Student: The target is a DinB-like domain-containing protein from Actinomycetes, possibly just one domain of it: MAQTDTIGDTIGATPHDALRRRPAPGVWSPQEYLGHLRESMAFHRWLIEQALAEPDPLIPMVDPDASVANAHYNDDDTAELLAQFDRRIGRLAALLAGLDDAAAKQTLTLGERQITVALIARSAWHECHHHHGDMRRALTGADR

The starting design is an 86-residue minibinder: SPPFFDFDDDDEDDEDEDRVIRRAIRAVSSVLDQEDDGIDSAIRGFYRLAAKAILRRLDRRKDPDESLRDAARSLLRRFDERFARR

Predicted complex (target, then binder):
């Protein structure tokens, strides 16, 4: 019976205008964090798929700040954005559950840094946990 | 390789949604059936988040399959029982 222990609970408990309010210049709104996370879950799944398909493929670095600025997530329907996030979470969970030790040790090179599938999997969780905290802080800060 | 993050995996109606939900339930259940040696603590939180996401997807549907809903609730209960005892 945890009512606000997930991103979905936080989003569902928050009024429309509060979701879209940036608490300060250069700080994303809760809805912008949700849009970023939706894409991040698909990106982590894609990264793992690349590392499993070929030995150590080279993946160019991406800029999440530019991505969020260009996507205009505050204009999106919140329910649809959350539904897409939930679907992507499910797809990533299914991929992670199928990993064995050999798969977890495979690598890719992201920009100039070689990383393992295990690190990518851990990073997907840390993204959700970290940005859930960011959403909560944005909601608290927005009341100032 | 794709030019950007054009992930086109959310387009269709409910065409395969039940199949995707069943696959996700099986995946998380398989993890719960393993010993604790196949999962570290960081990934454990992700699987709980996935179980909650499955329930939200089922709650959004107009006519959800009650057996899928029961399976998803059972999965979350098993997850919490398995890891709360530790």
């Amino acid at each position: 019976m945890a009512q606000t222990d997930t991103i979905g609970d936080t989003i569902g408990a928050t009024p429309h205008d509060a979701l879209r309010r940036r608490p300060a210049p250069g700080v994303w709104s809760p809805q912008e964090y949700l849009g970023h996370l939706r894409e991040s879950m698909a990106f982590h799944r894609w990264l793992i798929e690349q590392a499993l398909a070929e030995p150590d493929p080279l993946i160019p670095m991406v800029d999440p700040d530019a991505s969020v600025a260009n996507a205009h997530y505050n204009d999106d329907d919140t329910a649809e954005l959350l539904a897409q996030f939930d679907r992507r979470i499910g797809r990533l969970a299914a991929l992670l559950a199928g990993l064995d030790d050999a798969a977890a040790k495979q690598t890719l090179t992201l920009g100039e840094r070689q990383i393992t599938v295990a690190l990518i999997a851990r990073s997907a969780w840390h993204e959700c946990h970290h940005h859930h905290g960011d959403m909560r802080r944005a909601l608290t800060g927005a009341d100032r | 390789s794709p030019p950007f993050f054009d992930f086109d995996d959310d387009d269709e109606d409910d065409e395969d949604e039940d199949r995707v939900i069943r696959r996700a339930i099986r995946a998380v259940s398989s993890v719960l059936d393993q010993e604790d040696d196949g999962i570290d603590s960081a990934i454990r939180g992700f699987y709980r988040l996935a179980a909650k996401a499955i329930l939200r997807r089922l709650d959004r549907r107009k006519d959800p399959d009650e057996s899928l809903r029961d399976a998803a609730r059972s999965l979350l209960r098993r997850f919490d029982e398995r890891f709360a005892r530790r």

Where do they meet?

Tutor: On a mostly helical face of the target. The binder's second helix lays F46 against target M41, I89, L92, A93, L96 and W125, with binder Y47 alongside. Binder R56 pairs with target D86, while D9 and D10, in an acidic binder loop, reach target arginines among R45, R88 and R91. Every structure and outcome here is computed, not measured. Each candidate is compared with the parent sequence, meaning the best design so far.

Student: Is there any binding benefit from R56Y?

Tutor: None. It's a severe predicted liability. In the second helix, R56 rests against target G8 and forms a salt bridge with target D86. With tyrosine, no reliable bound arrangement emerges. A neutral, rigid ring cannot reproduce that charge pair, which may be the reason.

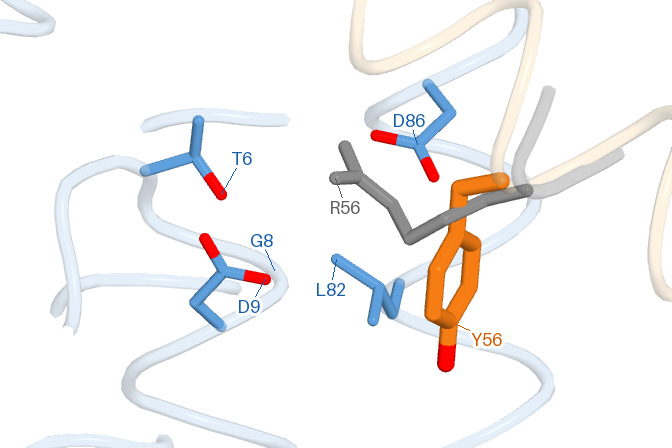
Binder change R56Y near target T6, G8, D9, L82 and D86, with the old side chain gray, the new one orange and target residues blue. These views use one predicted model apiece and draw its polar contacts as dashes; the text follows the consensus of the predictions, so the two can differ.

Student: Good or bad for binding: A27F?

Tutor: Very bad, by prediction. A27, in the first helix, sits against target A94, and with phenylalanine the binder has no convincing placement. Alanines let helices approach closely, so a large ring probably does not fit between them.

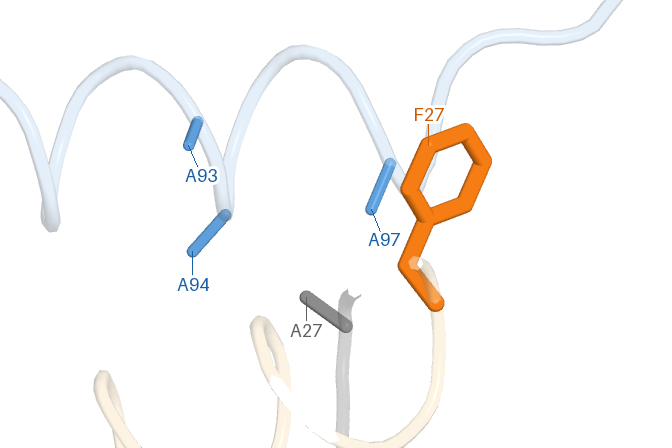
Binder change A27F beside target A93, A94 and A97.

Student: Would you estimate that G45I improves, impairs or maintains binding?

Tutor: It likely impairs it greatly. G45, in the second helix, only grazes target W125, and the isoleucine version yields no dependable complex. Isoleucine branches right beside the backbone, so its particular shape may be awkward here, though no contacts are available to confirm that.

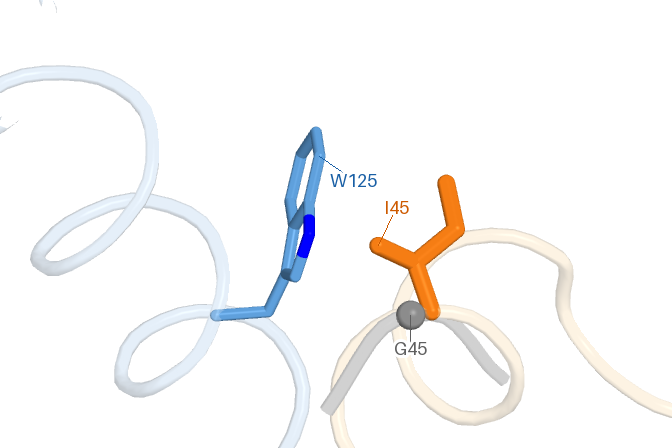
Binder change G45I beside target W125.

Student: With P2K, is binding tightened or loosened?

Tutor: Seemingly neither, in the prediction. P2, near the start of the binder chain, just brushes target W46, and lysine makes no lasting contact. There appears to be little to lose here.

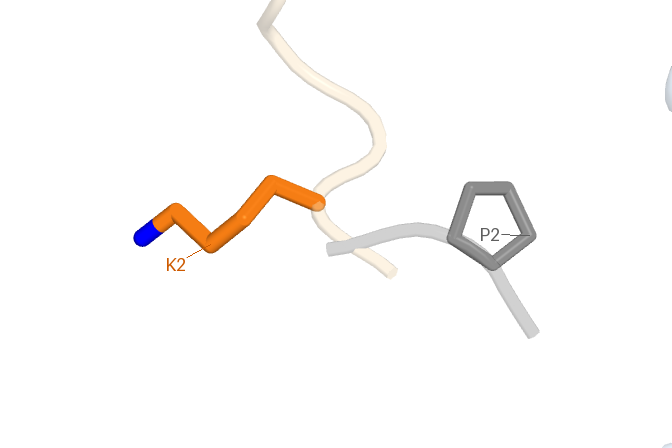
Binder change P2K, with the old binder laid onto the new pose and no target residue near enough to draw.

Student: True or false: A42D would favor binding.

Tutor: False; predicted binding is about the same. A42, in the second helix, lies against target R122 and W125. Aspartate keeps those contacts and adds a hydrogen bond to target H126, while binder E12 gains a salt bridge to target R91. The cost of stripping water from a charged group may offset those gains. We still have the starting design as the parent sequence.

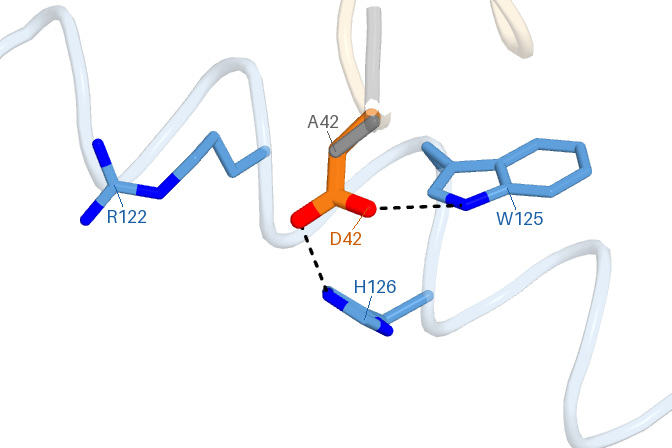
Binder change A42D among target R122, W125 and H126.

Student: Does P2R hurt binding?

Tutor: No, modelled binding is essentially unchanged. Like lysine, arginine gives up proline's faint touch on target W46 and finds no regular partner. Neither positive side chain offers a reason to replace P2.

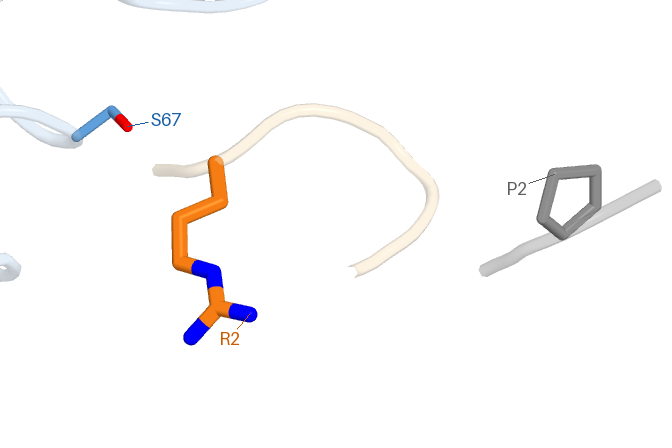
Binder change P2R near target S67, with the old binder laid onto the new pose.

Student: Does E12L bring any binding benefit?

Tutor: Yes, a large predicted benefit. Yet neither glutamate nor leucine at this loop position holds a consistent contact with the target. Elsewhere, binder E17 gains packing and a salt bridge with target R87, while binder L49 leaves target T6. Removing a charge from such an acidic stretch may help the loop settle, but the contacts at position 12 don't explain the gain. E12L enters the parent sequence.

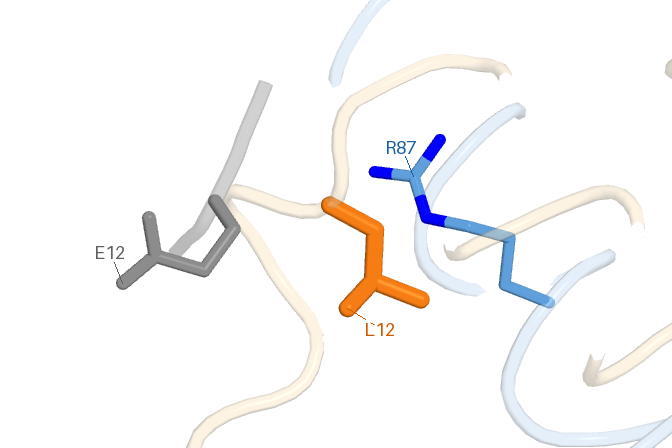
Binder change E12L near target R87.

Student: Is D10E good or bad for binding?

Tutor: Bad, according to the prediction. In this parent sequence, D10 touches target Q84 and pairs with target R88. Glutamate keeps neither steadily. Binder D9 also loses its salt bridge to target R45 and its packing on R91, and binder E17 loses its bridge to target R87. The charge is identical, so the extra carbon presumably upsets the loop's present geometry. D10 stays.

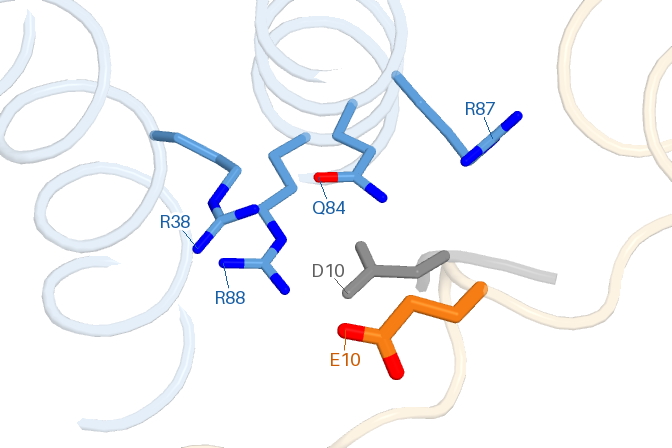
Binder change D10E among target R38, Q84, R87 and R88.

Student: What is your estimate for R48H: improved, impaired or maintained binding?

Tutor: Likely maintained. R48, in the second helix, pairs with target D5 in the starting design, but has no stable partner in the current parent sequence. Histidine has none either. Binder V31 slips off target A97 at no evident cost, and we keep R48.

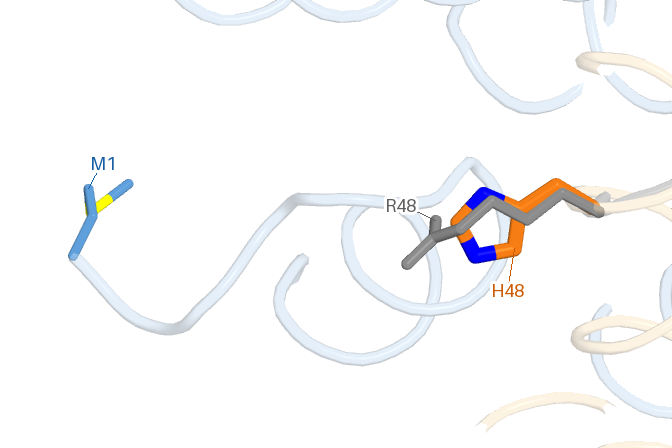
Binder change R48H near target M1.

Student: Does D9Y tighten or loosen binding?

Tutor: It loosens it greatly, by the look of the prediction. Binder D9 forms salt bridges with target R45 and R91, lies against R88 and R91, and hydrogen-bonds with R87 through backbone. Tyrosine instead settles on target A42, F43 and W46. Binder F4 gains target P64, but binder D10, E17 and V20 lose their packing on target Q84, R87 and R91, respectively. The new hydrophobic contacts apparently cannot replace an acid anchored among arginines, so D9 remains.

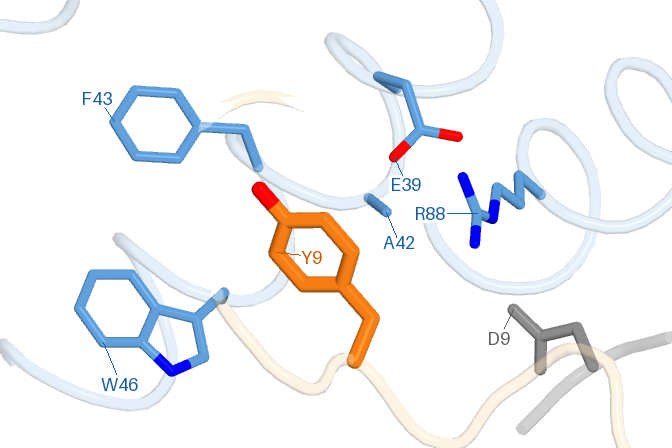
Binder change D9Y near target E39, A42, F43, W46 and R88, with the old binder laid onto the new pose.

Student: True or false: relative to the parent sequence, R57L would favor binding.

Tutor: True, it's a predicted improvement. R57, in the second helix, lies against target A83, D86 and R87, putting its positive charge close to that of R87. Leucine touches the same residues without the repulsion, which plausibly explains the benefit. Binder L12, A24 and A27 also gain target R87, G90 and A93, respectively, while binder V31 loses target A97 and Y47 loses L96. R57L joins E12L in the parent sequence.

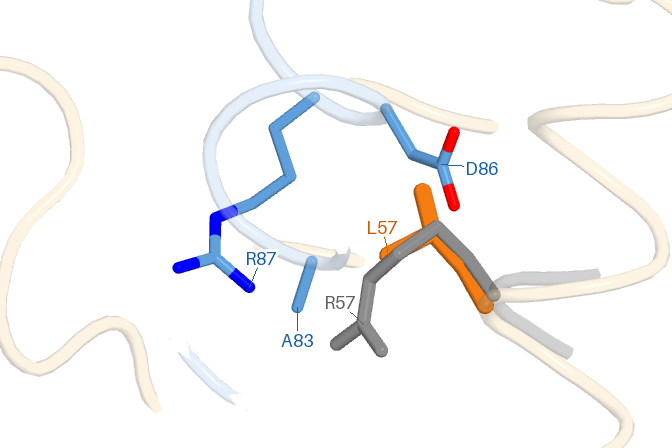
Binder change R57L against target A83, D86 and R87.

Student: With L57 in place, does D10E hurt binding?

Tutor: No, this time predicted binding is essentially unchanged. D10 now only skims target Q84, and glutamate makes glancing contact with target R38, Q84, R87 and R88. Binder R60 loses a hydrogen bond to the backbone of target A79 and comes near the like charge of R87. D10 seems to have less to lose here, which shows how a change can depend on its background. It is not adopted.

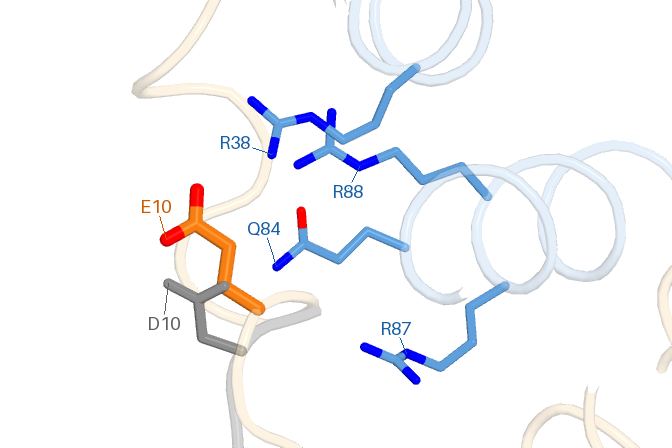
Binder change D10E in the L57 background, near target R38, Q84, R87 and R88.

Student: Is there any benefit from D70A?

Tutor: No benefit and no harm are predicted. Position 70 is in the third helix, and neither residue engages the target. Binder R23 picks up target A94, but the parent sequence stays as it is.

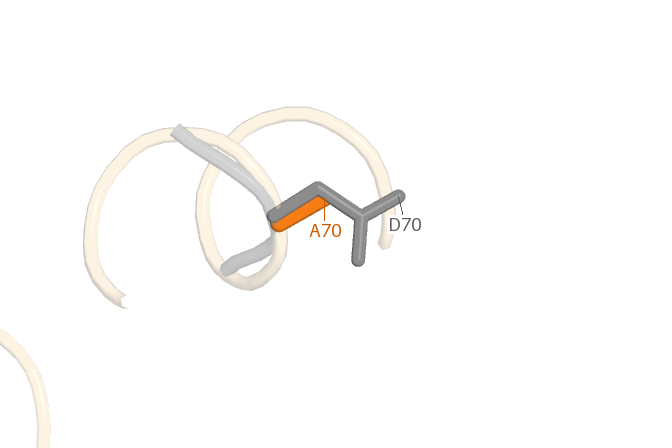
Binder change D70A, with no target residue near enough to draw.

Student: Good or bad for binding: A53N?

Tutor: Very bad, as modelled. A53, in the second helix, nestles against target D86 and I89. Asparagine hydrogen-bonds to D86 but loses I89. Binder R56 stops packing on D86, and binder A27 and A42 lose target A93 and H126. Binder V31, Y47 and L49 regain contacts, evidently without compensating. The spot probably suits a small nonpolar side chain better than a larger polar one, so A53 stays.

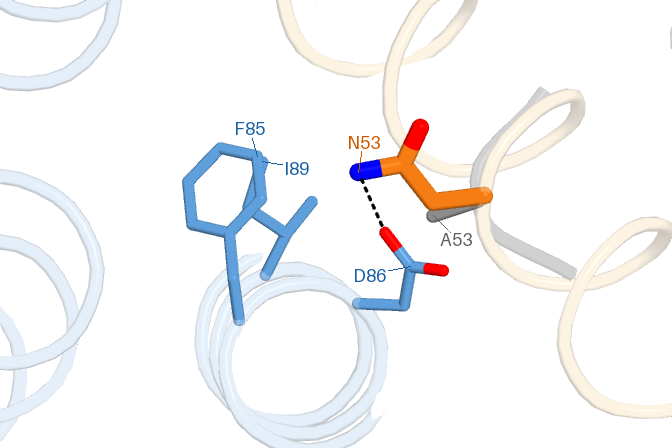
Binder change A53N against target F85, D86 and I89.

Student: Would A27L improve, impair or maintain binding?

Tutor: It likely maintains it. A27 now touches target A93, whereas leucine touches A94, and binder V31 and Y47 recover target A97 and L96. Leucine is smaller and more flexible than phenylalanine, which may be why it is tolerated, although the parent sequences differ too. Alanine is kept.

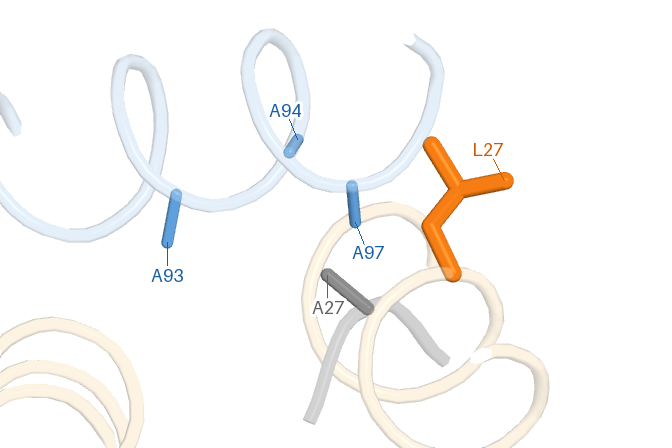
Binder change A27L beside target A93, A94 and A97.

Student: With E17T, V20I, G45H and L49M together, is binding tightened or loosened?

Tutor: Tightened, going by the prediction. In the first helix, T17 keeps the packing on target R87 but gives up glutamate's salt bridge, and I20 adds target G90 to valine's contacts with R87 and R91. In the second helix, H45 rests on target W125, which glycine hardly reached, and M49 adds target I89 to leucine's contacts with W125 and C128. Binder R23 gains target A94, A27 shifts from target A93 to A94, and V31 gains target A97.

Fuller packing may be responsible, but no single change can take the credit. Histidine is flat and unbranched beside the backbone, so it may fit where isoleucine did not, though its neighbors differ as well. All four changes are carried forward.

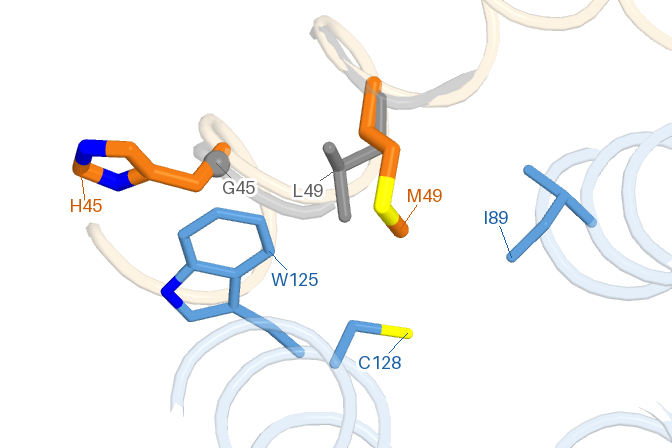
Binder changes L49M and G45H against target I89, W125 and C128.

Student: Which design is best overall?

Tutor: That last candidate, carrying E12L, E17T, V20I, G45H, L49M and R57L. It has a confidently modelled interface and is predicted to bind far better than the start. Its sequence is: SPPFFDFDDDDLDDEDTDRIIRRAIRAVSSVLDQEDDGIDSAIRHFYRMAAKAILRLLDRRKDPDESLRDAARSLLRRFDERFARR

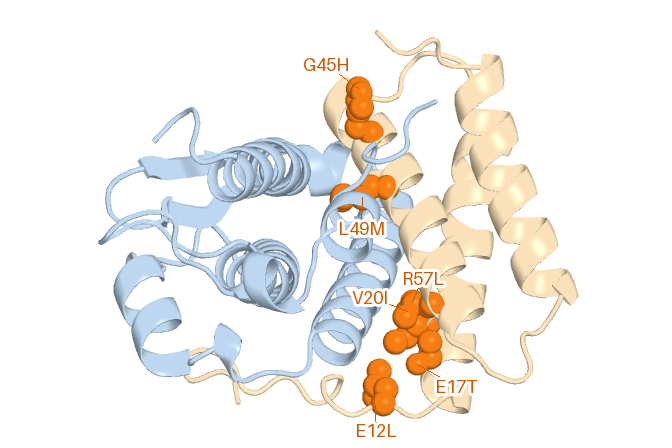
The whole final complex, with the target pale blue, the binder pale orange and side chains that differ from the start as orange spheres.

Student: So what does this target want from a binder?

Tutor: The predictions favor a hydrophobic center with well-placed charges around it. Binder F46 and Y47, never varied here, cover the patch around target A93 and L96. M49 and H45 pack on target W125, and I20 lies along target R87 to R91, though their support comes only as part of a group.

They favor aspartate at binder position 9, facing target R45, R88 and R91, with aspartate the safer choice at 10, and arginine at 56 for target D86. Leucine is preferred at 12 and 57, both beside target R87 in the final design, and alanine at 53. Positions 2, 42, 48 and 70 tolerate the changes tried.

They argue against tyrosine in place of the charges at 9 or 56, phenylalanine at 27, isoleucine at 45, asparagine at 53, and a positive charge at 57 next to target R87.